The target was UPF0291 protein LBUL_1264 from Lactobacillus delbrueckii subsp. bulgaricus.

Target sequence: MTEADQVRKRINELYKKKQESGLTEVEEAERKELHKQFIANFRAGFKQQLDSLVIVDDQGKDVTPDKAKQIQKKKVLR

Starting minibinder: GPSLPSYRFTLRVLAAIFPDLVREFKRRNPKYVRVRPEGEDLVIFVIADSPNTFHNTLRDLLDMILELEQ

Co-folded model of the target and the binder:
């Protein structure tokens, strides 16, 4: 199980417990830290996808807007 | 060909992290973005008919999602 899978699993466990019975102070602190970690990873990942986005038309021509090209490389990863 | 070009992107986030996301999407009603709850996830679809619109929509989406967490 990857670290990302473990973080996802724990976030969902704490959310479910919060809805069913509530969280202790220690669990709420853990929830906040995991949310912070998730947001940091999401910001970095999504920004990296935008920075590497290449848009092609049905003729295979690179139609990536000039504004996007100024802030990114030629590679699209998913 | 017989159809117009379209540019598509799908993003999946945890609903537990963004509890207000669906409400904010309804309030802002972004033209090229749809949000669908799917179990523990929110699935966000972007469909645009031009590269400029597609790119701008993706940037605006990132900004909006990060704004909601604060």
């Amino acid at each position: 199980m990857t670290e990302a899978d473990q973080v996802r699993k724990r976030i969902n466990e704490l959310y479910k417990k919060k809805q069913e019975s509530g969280l202790t102070e220690v669990e709420e602190a853990e929830r906040k830290e995991l949310h912070k970690q998730f947001i940091a990873n999401f910001r970095a990942g999504f920004k990296q996808q935008l920075d590497s986005l290449v848009i092609v038309d049905d003729q295979g021509k690179d139609v990536t807007p000039d504004k996007a090209k100024q802030i990114q490389k030629k590679k699209v990863l998913r | 060909g017989p159809s117009l070009p379209s540019y598509r992107f799908t993003l999946r986030v945890l609903a537990a992290i963004f509890p207000d996301l669906v409400r904010e999407f309804k309030r802002r009603n972004p033209k090229y973005v749809r949000v669908r709850p799917e179990g523990e996830d929110l699935v966000i679809f972007v469909i645009a008919d031009s590269p400029n619109t597609f790119h701008n929509t993706l940037r605006d989406l990132l900004d909006m999602i990060l704004e909601l967490e604060q």

All structures and binding effects here are model predictions, not experimental findings.

The first design was Ile17Leu+Pro51Met. The binder's loop residue Ile17 sat among target Ile11, His35, Phe38 and Ile39, while Pro51, in its second helix, touched target Ile55, Val63 and Pro65. The variant gave a large loss in predicted affinity. It could not be placed reliably on the target, so neither substitution could be singled out, and the starting minibinder remained the parent sequence.

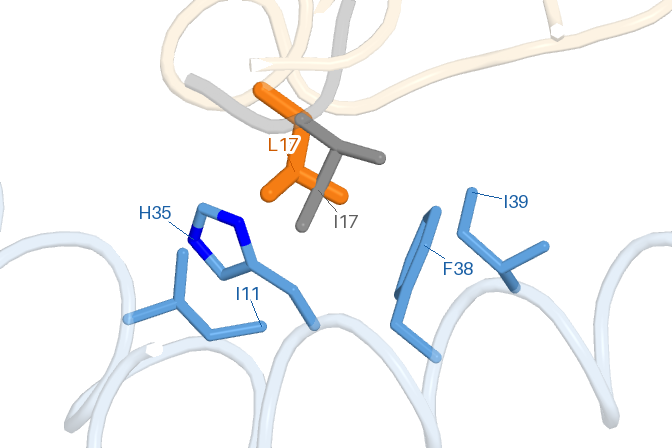
Ile17Leu beside target Ile11, His35, Phe38 and Ile39, with the old side chain gray, the new one orange and target residues blue. Here and below, any dashes link polar atoms that lie close in one sampled model; a bond that most other predictions lack is treated as absent in the text.

Glu69Tyr changed a second-helix residue that lay against target Ile39. If I had to sum up the prediction in a word, it'd be neutral. The tyrosine only grazed target His35 and Ile39, so its ring probably buried little extra surface. It was not kept.

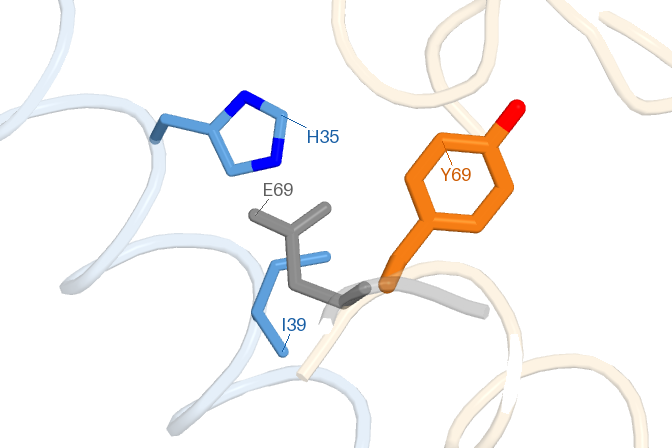
Glu69Tyr with target His35 and Ile39.

Ile17Val shortened the loop side chain surrounded by target Ile11, His35, Phe38 and Ile39. This substitution was expected to strengthen the complex. Valine retained all those neighbors, and binder Phe18 now reached target Phe38. A smaller residue with the same beta branching may have let the loop settle more comfortably. This became the parent sequence.

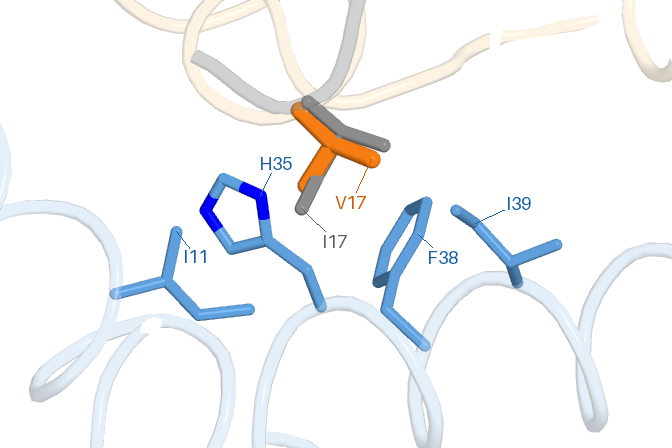
Ile17Val among target Ile11, His35, Phe38 and Ile39.

Asn56Gln+Leu62Val+Glu69Met altered the second helix, where Asn56 had no lasting partner, Leu62 touched target Phe46 and Leu50, and Glu69 met target Ile39. Predicted affinity fell sharply, and the design was dropped. Val62 kept the leucine's partners and Met69 added target Phe42, but binder Leu58 left target Leu50, and binder Glu40 lost its salt bridge to target Arg8. The interface may have shifted, though the cause was not isolated.

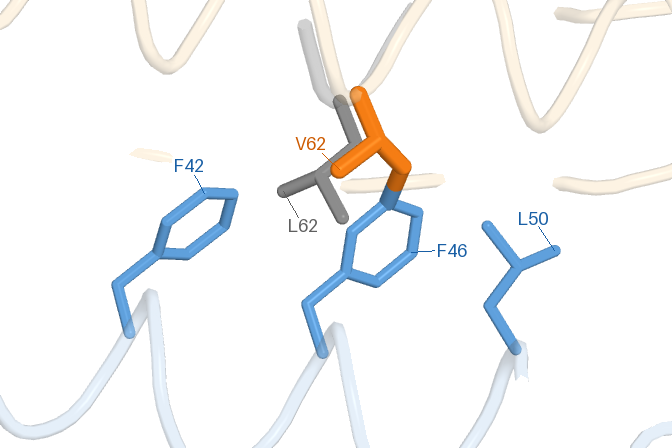
Leu62Val with target Phe42, Phe46 and Leu50.

Next came Leu11Ile+Asn52Tyr+Leu62Ile. On the binder's first strand, Leu11 contacted target Phe42 and Phe46; on its second helix, Asn52 brushed target Pro65 and Leu62 met target Phe46 and Leu50. In a word, the prediction was neutral. The new Ile11 retained only Phe42, Tyr52 found no steady partner, and Ile62 traded Leu50 for Phe42. Hydrophobic contact seemed merely redistributed, and the parent sequence stayed.

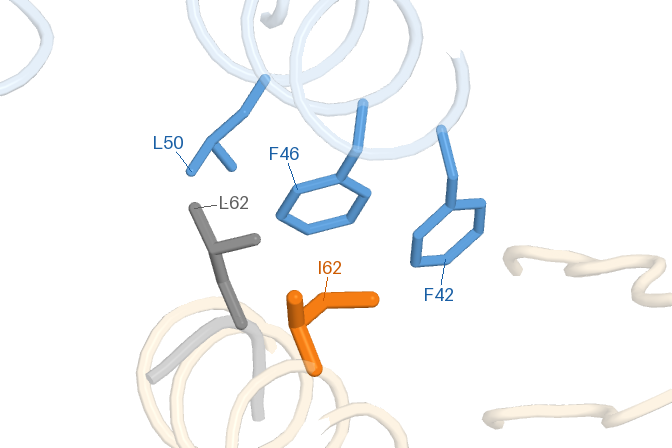
Leu62Ile with target Phe42, Phe46 and Leu50.

Leu61Met replaced a second-helix residue resting on target Phe46. It was expected to leave the strength of the complex about unchanged. Methionine touched the same ring, suggesting that either nonpolar side chain could serve, and leucine was retained.

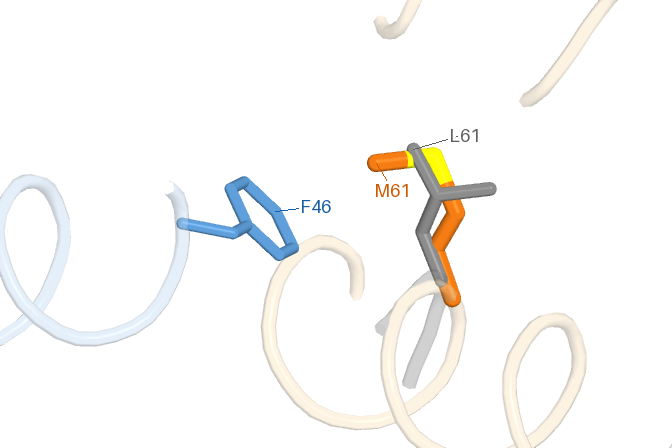
Leu61Met next to target Phe46.

In Leu14Asn+Glu40Asp+Arg59Met, the first-strand Leu14 had touched target Arg8, Ile11 and Phe38. Loop residue Glu40 had a salt bridge to target Arg8 and a hydrogen bond to target Asn12, while second-helix Arg59 leaned on target Leu50. The result was a loss of predicted affinity. Asn14 and Asp40 both hydrogen-bonded to Asn12, and Met59 hardly reached Leu50. Target Arg8 lost its salt bridges to binder positions 40 and 41, which, along with reduced nonpolar cover, plausibly explained the decline. None was carried forward.

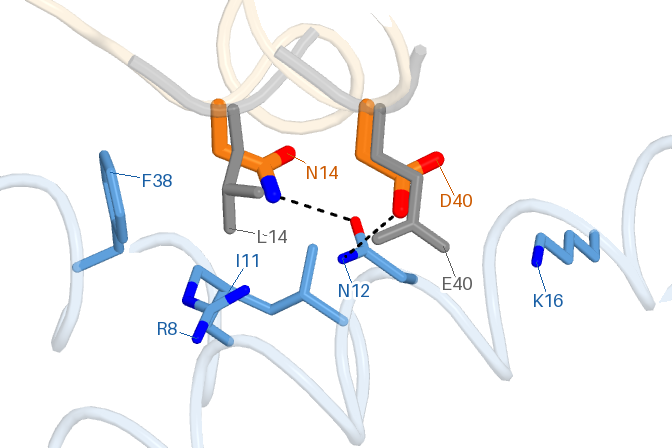
Leu14Asn+Glu40Asp with target Arg8, Ile11, Asn12, Lys16 and Phe38.

Val17His put an imidazole where valine had contacted target Ile11, His35, Phe38 and Ile39. My summary of the prediction would be much worse. Histidine hydrogen-bonded to His35 but lost Ile39, and binder Leu14 came away from target Ile11. The new bonds apparently could not pay for a bulky, polar ring in a mostly nonpolar pocket, so valine stayed.

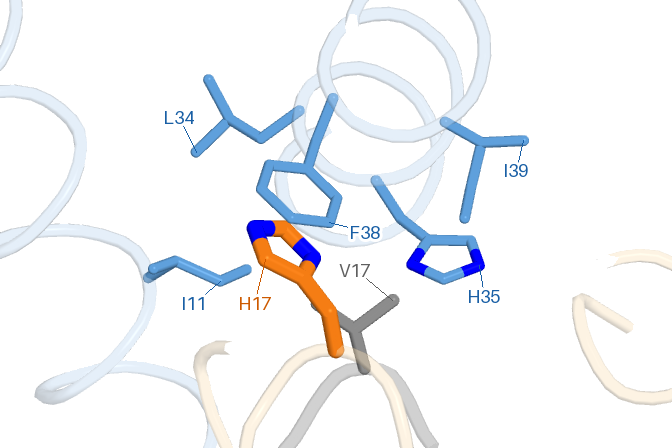
Val17His among target Ile11, Leu34, His35, Phe38 and Ile39.

Val17Ser+Asn56Tyr changed the same pocket-filling valine, along with a helix residue that had no steady target contact. The pair was expected to weaken the complex greatly and was discarded. No dependable bound arrangement emerged. Burying a hydroxyl in that pocket could have been costly, but an effect of Tyr56 could not be excluded.

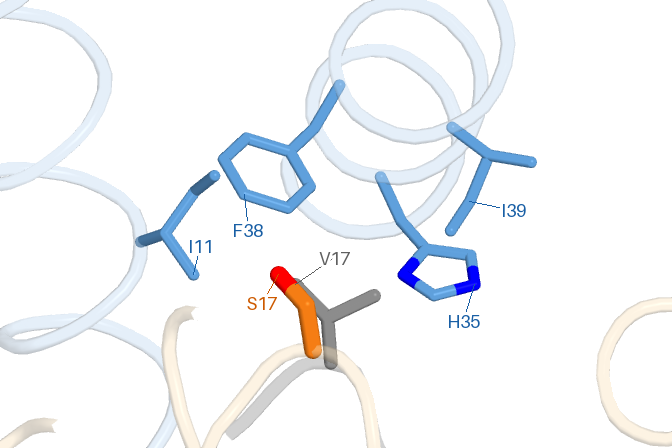
Val17Ser with target Ile11, His35, Phe38 and Ile39.

His55Tyr+Arg59Glu changed successive turns of the second helix, where His55 touched target Pro65 and Ala68, and Arg59 touched target Leu50. The variant gave a gain in predicted affinity. Tyr55 kept the histidine's partners and added target Leu50, Leu53 and Lys67, while Glu59 formed a salt bridge with that lysine. Broader aromatic contact and complementary charge could each have helped. Both entered the parent sequence.

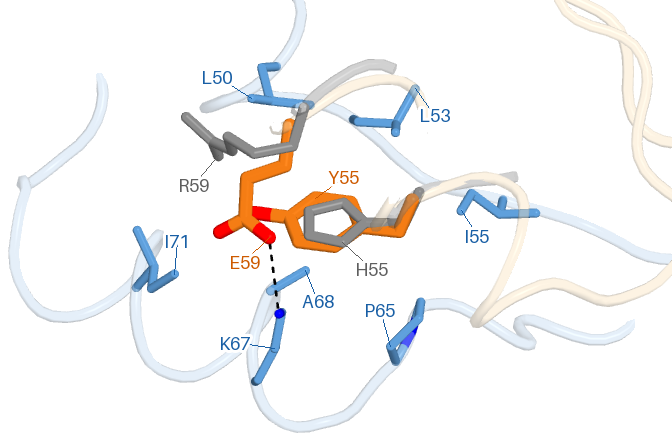
His55Tyr+Arg59Glu with target Leu50, Leu53, Pro65, Lys67 and Ala68.

Leu11Val+Asp49Ser+Phe54Leu followed. Binder Leu11 lay against target Phe42 and Phe46, loop residue Asp49 had no regular partner, and second-helix Phe54 touched target Ile55. My one-word reading of the prediction would be neutral. Val11 and Leu54 preserved those contacts and Ser49 remained unengaged, so the smaller side chains seemed sufficient. The parent sequence was unchanged.

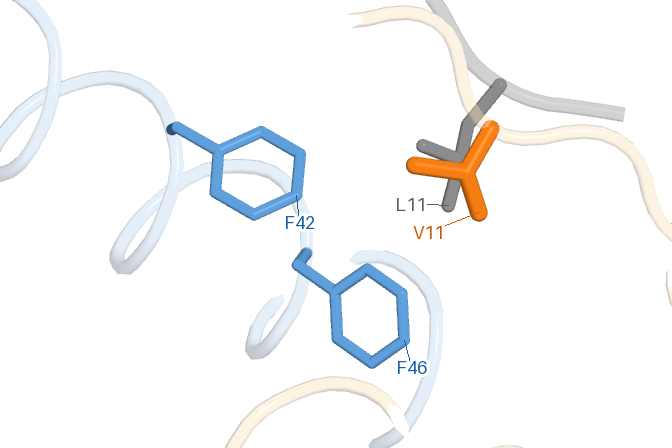
Leu11Val with target Phe42 and Phe46.

Phe9Lys+Leu66Lys replaced a first-strand ring touching target Phe46 and Gln49, and a second-helix leucine touching target Ile39. This was expected to weaken the complex slightly. Lys9 hydrogen-bonded to Gln49 without reaching Phe46, and Lys66 lay along target Arg43 instead of Ile39. The new interactions perhaps fell just short of replacing the nonpolar ones in this background, and the design was set aside.

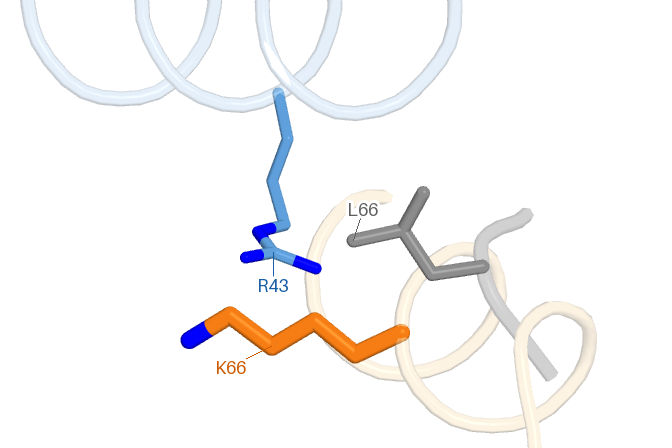
Leu66Lys near target Arg43, with the old binder overlaid on the new pose.

Phe9Lys was then made alone, again removing the ring beside target Phe46 and Gln49. Predicted affinity dropped. The hydrogen bond to Gln49 formed, but binder Leu11 and Leu62 both left target Phe42. Loosened packing nearby may have been the cost, and the parent sequence stood.

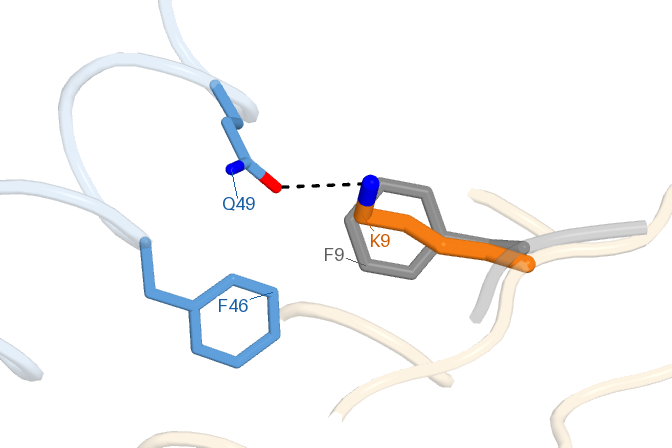
Phe9Lys with target Phe46 and Gln49.

Leu66Lys alone replaced the leucine that touched target Ile39. In a word, the prediction was worse. Lysine again lay along target Arg43, while binder Leu62 exchanged target Phe42 and Arg43 for Lys47. That rearrangement was possibly unfavorable here, and the design was not kept.

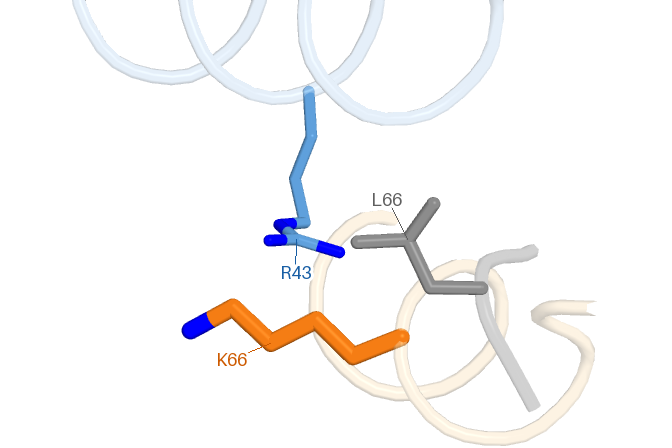
Leu66Lys and target Arg43, with the old binder superimposed on the new pose.

Leu11Val+Leu66Lys changed the strand residue contacting target Phe42 and Phe46 together with the helix residue contacting target Ile39. The combination was expected to weaken the complex. Val11 held only Phe42, and Lys66 brought its positive charge close to target Arg43, suggesting some repulsion. The parent sequence remained.

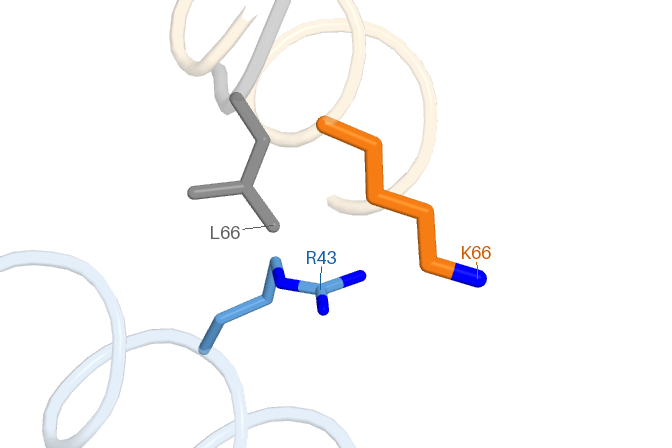
Leu66Lys beside target Arg43, with the old binder laid over the new pose.

Phe9Lys+Leu11Val+Leu66Lys replaced all three residues, which between them touched target Ile39, Phe42, Phe46 and Gln49. Predicted affinity rose, and this became the parent sequence. Lys9 hydrogen-bonded to Gln49, Val11 touched Phe46, and Lys66 lay against target Arg43. Binder Phe18 gained target Phe38 and Phe42, which might reflect a better overall seating. Still, the contacts did not clearly explain why substitutions that were unfavorable in smaller sets helped together.

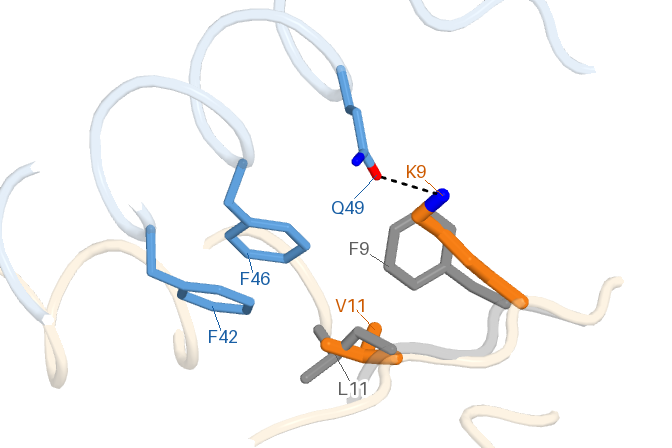
Phe9Lys+Leu11Val with target Phe42, Phe46 and Gln49.

That design was the best overall and was predicted to bind far better than the start. It carried Phe9Lys+Leu11Val+Ile17Val+His55Tyr+Arg59Glu+Leu66Lys.

Final sequence: GPSLPSYRKTVRVLAAVFPDLVREFKRRNPKYVRVRPEGEDLVIFVIADSPNTFYNTLEDLLDMIKELEQ

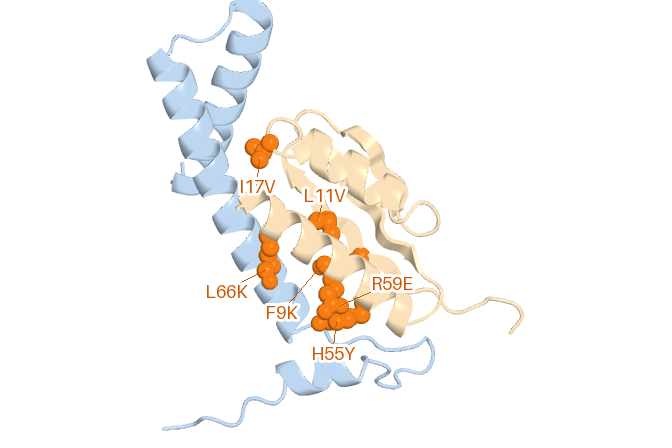
The whole final complex, with the target pale blue, the binder pale orange and side chains differing from the start as orange spheres.

For this target, the predictions favored a broad nonpolar interface supported by well-placed charges. Binder position 17 did best with a small, branched, hydrophobic valine against target Ile11, His35, Phe38 and Ile39. Binder Val11, Val13, Phe18, Leu58, Leu61, Leu62 and Ile65 covered the target's Phe42, Phe46 and Leu50 surface, where several conservative swaps made little difference. The predictions also favored keeping binder Leu14, Glu40 and Asp41 around target Arg8, and pairing an aromatic Tyr55 with an acidic Glu59 near target Lys67.

They argued against histidine at binder position 17, and against the combinations that put leucine or serine there or that broke the salt bridges to target Arg8. Lysines at binder positions 9 and 66 were favored only together and alongside Val11, so I would treat those three as a set and avoid adding either lysine alone.